The target is phosphopantetheinyl transferase from Streptomyces.

Target sequence: MALPHERVRLRTLARSRPGLHWDTVLFSAKESVYKTWFPLTGRWLDFTQAELRFHPEPGPATTDGEFHARLLVDGPEVAGRTVRHFDGRWLVADGLVFTAVTV

Starting minibinder sequence: MEEAMLSKNADNPDNELTEKQLEIFIRFIEDDIKRTPKGKRVYVPVPLNRAGEVVEELRRRGVKIKVLAVRREGGQEVIDLLVQ

In silico complex, binder last:
């Protein structure tokens, strides 16, 4: 499920990159965020509790890039600090979406 | 929780990566790890029963990683990697 600000940004991305299925990219990235979140916290994270932004690599036809996930609830503690963001990367290739998250 | 899919074959009962798709994925992860500072963790969802193959291939390519865990999540495996 896309948040309001995510929908606005996805519409802009879809105009500049109409060959990508941005709802699928968003969904894959949110799943990667949730699969990172659960081992770190032991808590559930709803799709509405993370806000994602996407940053394609430079170039008019690139199909990969970074994403940034802002956690809208208190994140996990890592090294004594509350994590509020996850960084990730995405790639669309061969009919698939690939995503990975770094903490 | 629906799968954060490396493969979007929800209608395909085998739900597997081809060898070409696996190669694309491994290059994607290798590049991601190379951009990641030492000591960071990278979480890599893969299709079930492919985690060992992915880890072995990353190591064969000289990627310096420690596998902290492999967990099953929603029809996939998630590899918890420490970048070294």
């Amino acid at each position: 499920m896309a948040l309001p600000h995510e929908r606005v940004r996805l519409r802009t991305l879809a105009r500049s990159r109409p060959g990508l299925h941005w709802d699928t990219v968003l969904f894959s990235a949110k799943e990667s965020v949730y699969k990172t979140w659960f081992p770190l916290t032991g808590r559930w994270l709803d799709f509405t509790q993370a806000e994602l932004r996407f940053h394609p690599e430079p170039g008019p036809a690139t199909t990969d890039g970074e994403f940034h996930a802002r956690l809208l609830v208190d994140g996990p503690e890592v090294a004594g600090r509350t994590v509020r963001h996850f960084d990730g990367r995405w790639l669309v290739a061969d009919g698939l979406v690939f995503t990975a998250v770094t903490v | 929780m629906e799968e954060a899919m490396l493969s979007k074959n929800a209608d395909n009962p085998d739900n597997e990566l081809t060898e070409k798709q696996l190669e694309i994925f491994i290059r994607f992860i290798e590049d991601d790890i190379k951009r990641t500072p030492k000591g960071k963790r990278v979480y890599v969802p893969v299709p079930l029963n492919r985690a060992g193959e992915v880890v072995e291939e990353l190591r064969r390519r000289g990627v310096k990683i420690k596998v902290l865990a492999v967990r099953r999540e929603g029809g996939q495996e998630v590899i918890d990697l420490l970048v070294q």

Every structure and binding effect described here is a computer prediction, not a measurement.

## Positions 2 and 35

What happens if the binder's glutamate 2 goes to valine and its arginine 35 to glutamate? The variant scores below the parent, meaning the best design so far, which is replaced only when outscored.

Arg35, in the binder's first helix, forms a salt bridge with target Glu57 and lies against target Arg89, while loop residue Glu2 only grazes target Phe27. The variant has no reliable pose. Repulsion from Glu57 is a plausible cause, though the swaps are not tested separately.

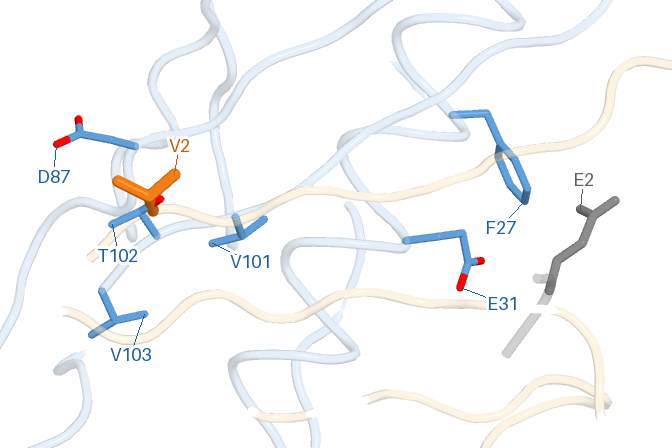
Glutamate 2 to valine, overlaid on the parent's pose near target Phe27, with the old side chain gray, the new one orange and target residues blue. Throughout, dashed lines are the polar contacts of just the one model drawn; the text follows the consensus of the predictions, so the two can differ.

## Position 43

How does tyrosine 43 to isoleucine fare in the binder's first strand? This swap is expected to reduce affinity. Tyr43 rests on target Thr36, Leu40 and Val103, and its backbone hydrogen bonds to that of Val101. With isoleucine, this binder cannot be placed with confidence, so the cause remains uncertain.

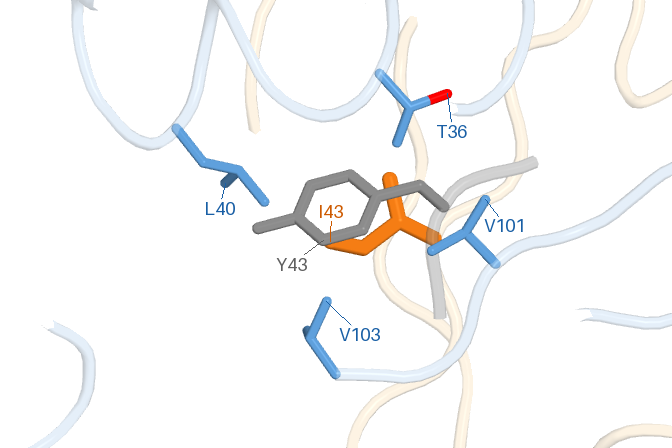
Tyrosine 43 to isoleucine, beside target Thr36, Leu40, Val101 and Val103.

## Positions 3 and 28

What about glutamate 3 to glutamine with phenylalanine 28 to asparagine? The pair scores far below the parent, with no dependable pose. Binder Glu3, in a loop, has no lasting contact, but Phe28 reaches from the first helix onto target Arg89, Trp90, Leu91, Phe98, Thr99 and Ala100. A small polar amide probably covers these strands poorly.

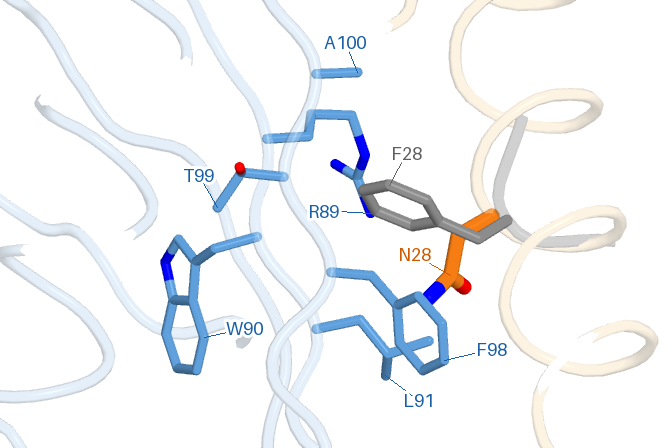
Phenylalanine 28 to asparagine, overlaid on the parent's pose by target Trp90, Leu91 and Phe98.

## Positions 2 and 21

Where do glutamate 2 to tyrosine and glutamine 21 to isoleucine leave the design? They are expected to reduce affinity sharply, and the pose becomes uncertain. The binder's helical Gln21 touches target Leu96 and hydrogen bonds to both the backbone and side chain of Asp94. An isoleucine side chain cannot make those bonds, which likely matters more than changing the peripheral Glu2.

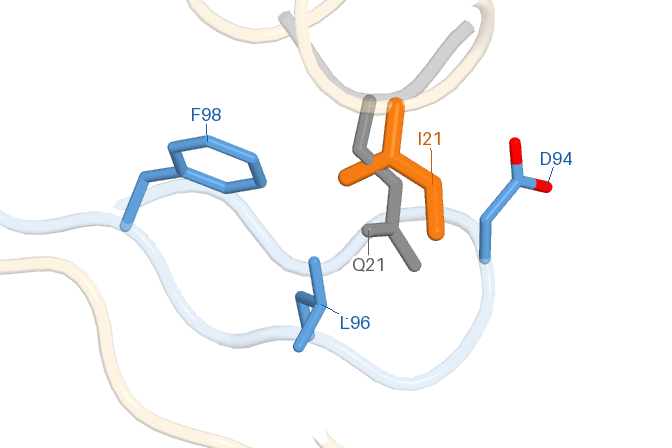
Glutamine 21 to isoleucine, near target Asp94, Leu96 and Phe98.

## Position 17

Does leucine 17 to isoleucine make a difference? The variant scores about level with the parent and is set aside. This binder loop residue goes from brushing target Leu96 and Phe98 to resting on Leu96. The two similar hydrophobic side chains seem interchangeable here.

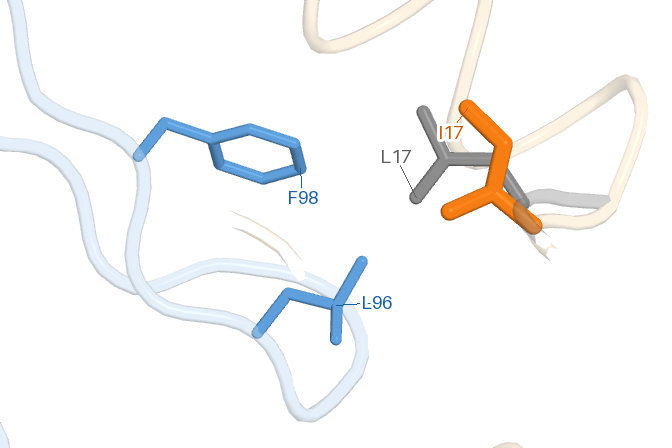
Leucine 17 to isoleucine, beside target Leu96 and Phe98.

## Positions 24 and 28

How does the first helix respond to isoleucine 24 to proline plus phenylalanine 28 to isoleucine? A large reduction in affinity is expected, and no trustworthy pose emerges. In the parent, binder Ile24 sits against target Ala93, Asp94 and Phe98. Proline may distort the helix, while isoleucine at 28 lacks the ring's broad face; either could be responsible.

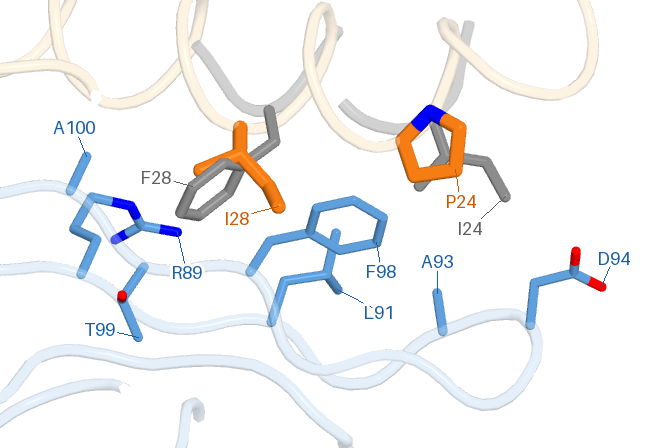
Isoleucine 24 to proline and phenylalanine 28 to isoleucine, overlaid on the parent's pose near target Leu91, Ala93 and Phe98.

## Position 6

What comes of shortening leucine 6 to valine in the binder's opening loop? Predicted affinity hardly moves, so the parent stays. Leu6 skims target Val97, and Val6 skims Gly95 and Leu96. Elsewhere, binder Pro45 replaces Glu73 against target Lys35, with no evident net benefit.

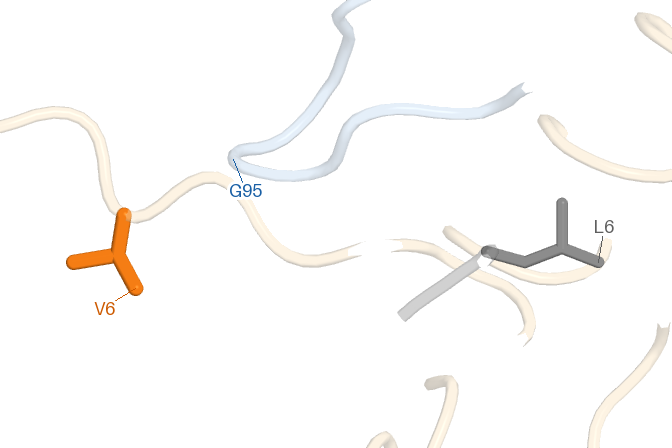
Leucine 6 to valine near target Gly95, with the parent overlaid on the new pose.

## Positions 3 and 28 again

How does glutamate 3 to phenylalanine with phenylalanine 28 to tyrosine compare? It scores far below the parent and lacks a reliable pose. Since binder Glu3 has no stable partner, suspicion falls on Tyr28, whose hydroxyl may be hard to bury against the target's strands. An effect of the binder's new Phe3 cannot be excluded.

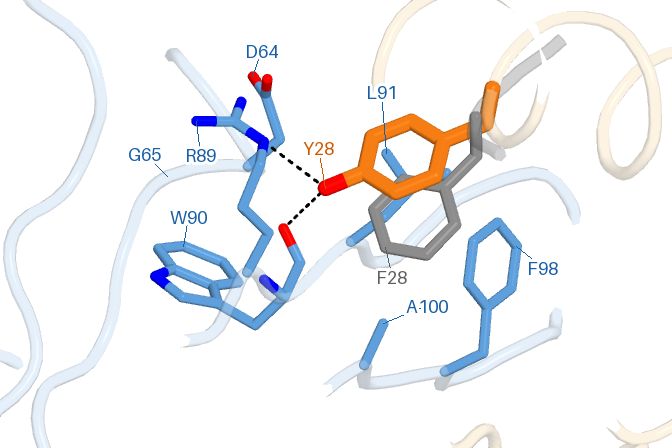
Phenylalanine 28 to tyrosine, with target Asp64, Gly65, Arg89, Trp90 and Leu91.

## Position 32

What does aspartate 32 to valine do in the first helix? It is expected to enhance affinity greatly, and this variant becomes the parent.

Binder Asp32 leans on target Arg89 without forming a salt bridge. Val32 keeps that contact and adds target Ala100. Nearby, binder Thr36 takes over from Lys40 against target Thr102. Burying a carboxylate costs favorable interactions with water, so a compact nonpolar side chain probably suits this spot better.

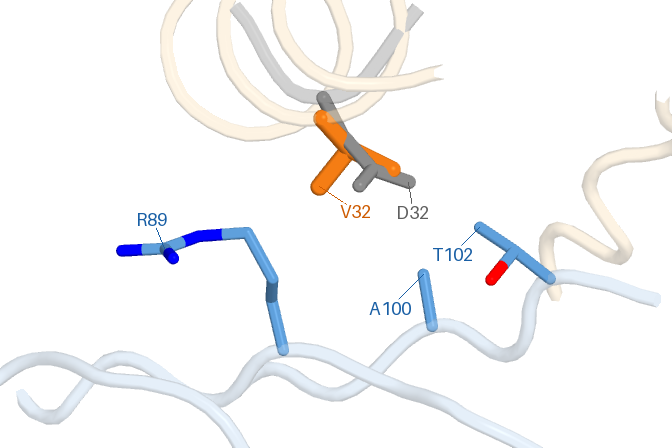
Aspartate 32 to valine, beside target Arg89, Ala100 and Thr102.

## Positions 7 and 28

Where does serine 7 to alanine with phenylalanine 28 to tryptophan rank? It roughly ties with the new parent and is not kept. Binder Trp28 covers the same target residues as Phe28, suggesting that a larger aromatic face fits, while loop residue Ala7 grazes target Leu96 and Val97. However, binder Ile24 loses target Ala93 and Phe98, and binder Asp31 loses its salt bridge to Arg89.

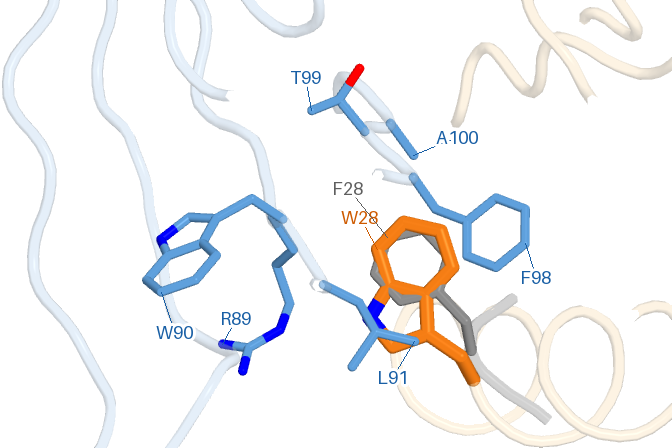
Phenylalanine 28 to tryptophan, against target Arg89, Trp90, Leu91 and Phe98.

## Positions 29 and 43

What follows from isoleucine 29 to leucine and tyrosine 43 to asparagine? Little change in affinity is expected, and the parent stands. The binder's helical position 29 gives up a faint contact with target Ala100. Asn43 retains target Thr36 and the backbone bond to Val101, but loses Leu40 and Val103 as the pose shifts. The tyrosine ring appears dispensable in this setting.

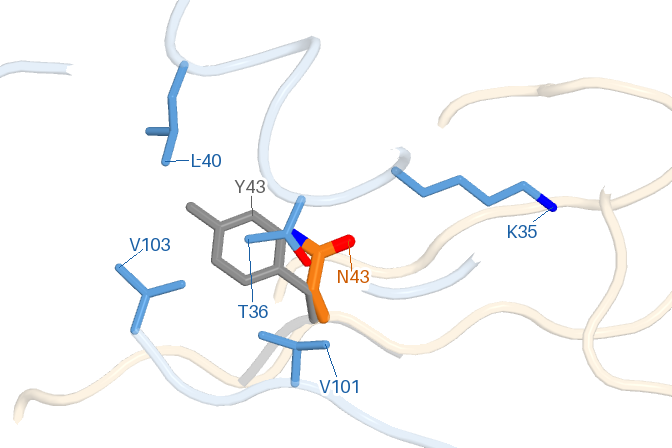
Tyrosine 43 to asparagine, near target Thr36, Leu40 and Val101.

## Positions 25 and 28

What if phenylalanine 25 goes to valine and phenylalanine 28 to isoleucine? The result scores far below the parent and cannot be confidently placed. Both rings extend from the binder's first helix to target Phe98, and smaller branched side chains probably leave that patch poorly covered.

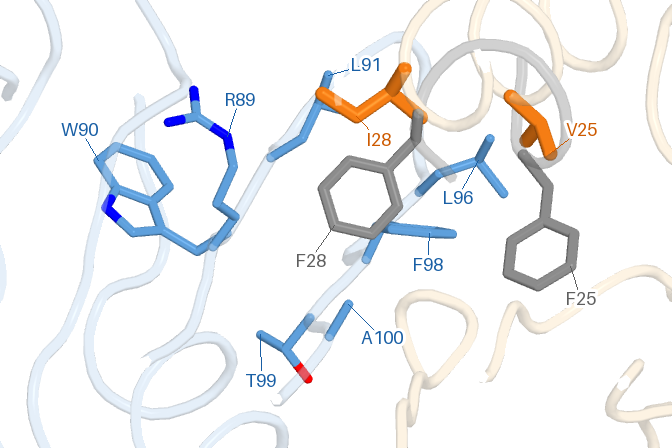
Phenylalanine 25 to valine and phenylalanine 28 to isoleucine, by target Leu91, Leu96 and Phe98.

## Position 5

Does methionine 5 to arginine alter predicted affinity? Not appreciably, and methionine stays. In the current parent, this binder loop residue lies on target Thr24, Leu96 and Val97, whereas arginine finds no lasting partner. Those contacts apparently contribute little.

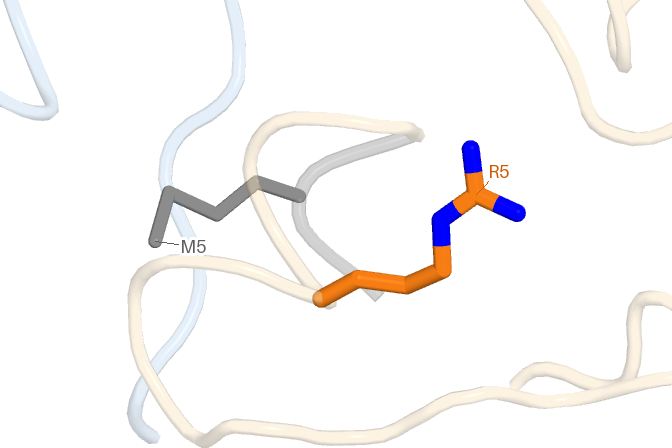
Methionine 5 to arginine, with the parent overlaid on the new pose and no target residue close enough to show.

## Position 20

How about lysine 20 to glycine in the first helix? The variant scores much like the parent and is not adopted. Binder Lys20's salt bridge to target Asp94 disappears, as does binder Ile24's contact there. The bridge may be worth little because water competes for both charges.

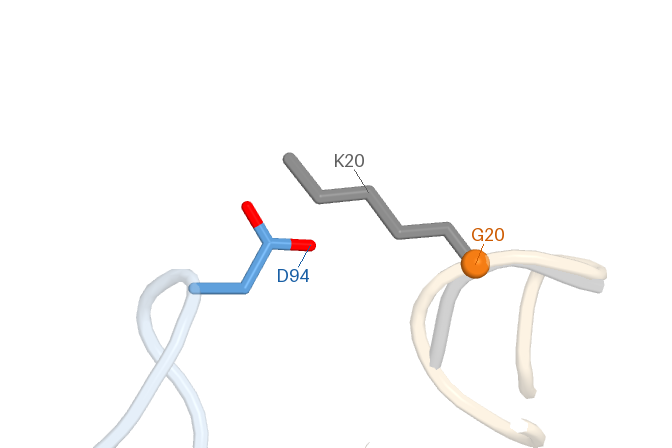
Lysine 20 to glycine, beside target Asp94.

## Positions 28 and 42

What is the effect of phenylalanine 28 to proline with valine 42 to glycine? Together they are expected to reduce affinity severely, leaving no credible pose. The binder loses both its central ring and the strand side chain that meets target Thr102. Proline in a helix and glycine in a strand may also destabilize its fold.

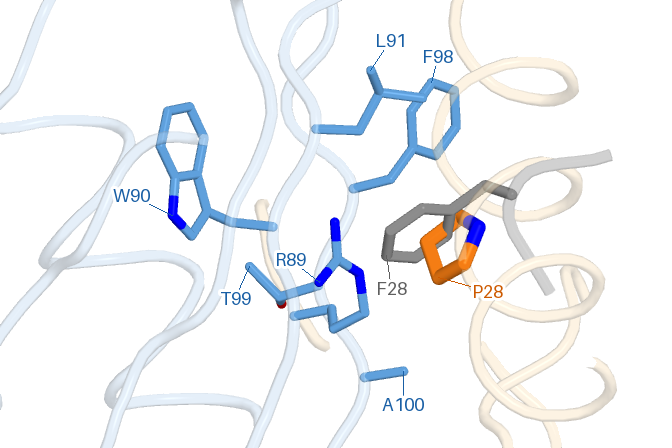
Phenylalanine 28 to proline, overlaid on the parent's pose near target Trp90, Leu91 and Phe98.

## Positions 41 and 43

How do arginine 41 to phenylalanine and tyrosine 43 to isoleucine fare together in the first strand? The variant scores above the parent, and both swaps carry forward.

Binder Phe41 keeps the backbone bond to target Val103 and adds packing against target Val78 and Val103. Ile43 holds target Thr36 and Leu40 and gains Pro39, but gives up Val103 and the bond to Val101. As the pose shifts, target Lys35 exchanges binder Gln76 and Val78 for contact with Pro45 and a salt bridge with Glu73.

Better hydrophobic coverage may explain the gain. Ile43 alone scores below the starting design, so its effect may depend on its neighbors, or Phe41 may outweigh its cost.

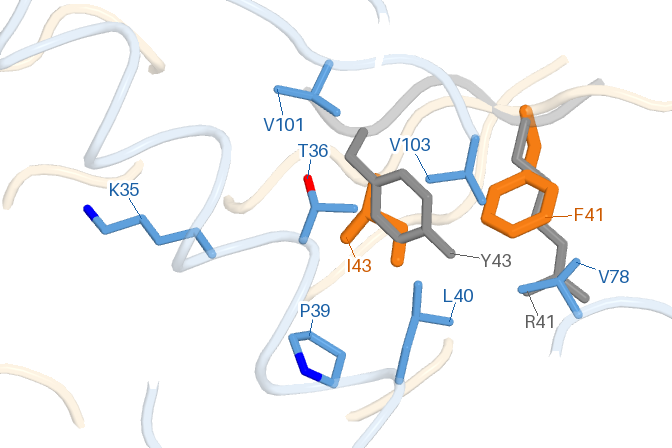
Arginine 41 to phenylalanine and tyrosine 43 to isoleucine, with target Thr36, Pro39, Leu40, Val78 and Val103.

## Positions 1 and 43

What do methionine 1 to alanine and isoleucine 43 to methionine bring? They are expected to reduce affinity and are dropped. At the binder's tip, Ala1 loses target Leu96 and only brushes Phe98. Met43 regains the backbone bond to target Val101 but leaves Pro39 and Leu40, and binder Phe41 stops packing against Val103. Lost nonpolar contact at either site could account for the decline.

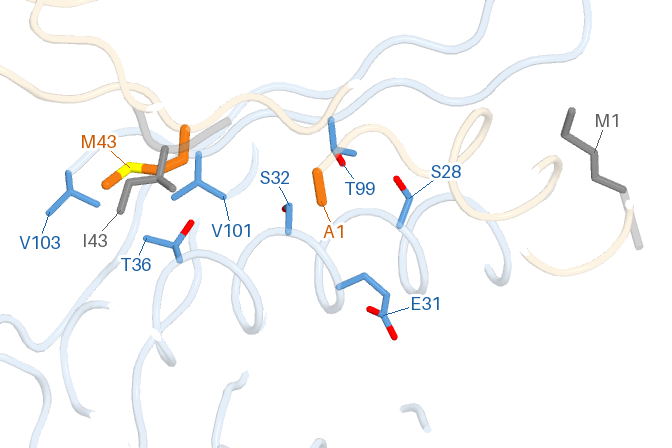
Methionine 1 to alanine and isoleucine 43 to methionine, with target Ser28, Thr36, Val101 and Val103.

## Positions 36 and 40

How does the binder take threonine 36 to asparagine and lysine 40 to tryptophan, in the loop after its first helix? This variant scores far below the parent. Asn36 adds a hydrogen bond to target Thr102, and Trp40 touches Thr102 and Val103, but Lys40's salt bridge to target Asp87 is gone.

The pose also moves, breaking binder Phe41's backbone bond to Val103 and separating Ile43 from target Thr36 and Pro39. The new loop contacts seem to come at the neighboring strand's expense.

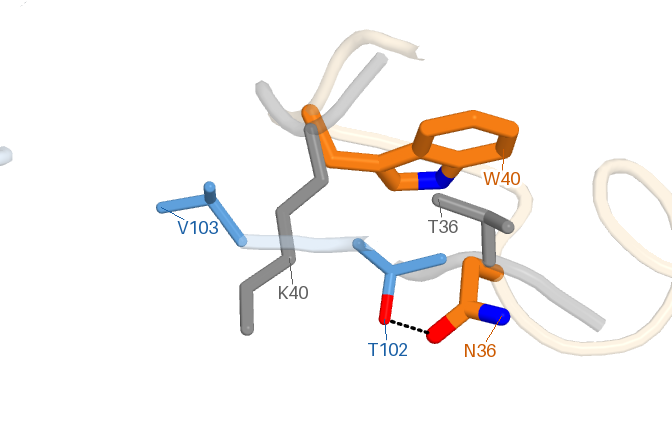
Threonine 36 to asparagine and lysine 40 to tryptophan near target Thr102 and Val103, with the parent overlaid on the new pose.

## What the predictions favor

The best design combines aspartate 32 to valine, arginine 41 to phenylalanine and tyrosine 43 to isoleucine. It scores far above the start and has a confidently predicted interface.

Its sequence: MEEAMLSKNADNPDNELTEKQLEIFIRFIEDVIKRTPKGKFVIVPVPLNRAGEVVEELRRRGVKIKVLAVRREGGQEVIDLLVQ

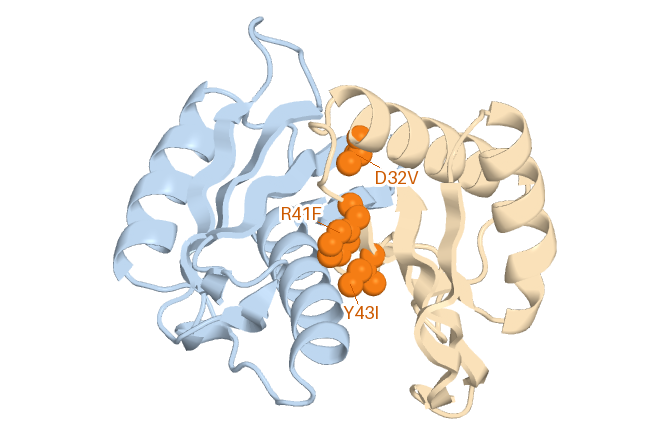
The final complex, with the target pale blue, the binder pale orange and side chains that differ from the start as orange spheres.

The predictions favor a binder helix that lays a nonpolar face on the target's strands: Ile24, Phe25, phenylalanine or tryptophan at 28, and valine rather than aspartate at 32, the clearest single gain. Beside it, the binder's Phe41 and Ile43 are favored as a pair, covering target Val78, Val103, Pro39 and Leu40. Binder Gln21, Arg35 and Lys40 supply polar partners for target Asp94, Glu57 and Asp87, respectively, though their importance is inferred from paired swaps.

Binder positions 5, 6, 17 and 20 tolerate the swaps tried. The predictions argue against proline in the helix, smaller side chains or tyrosine at 28, charge reversal at 35, and loop changes that pull the first strand away from the target.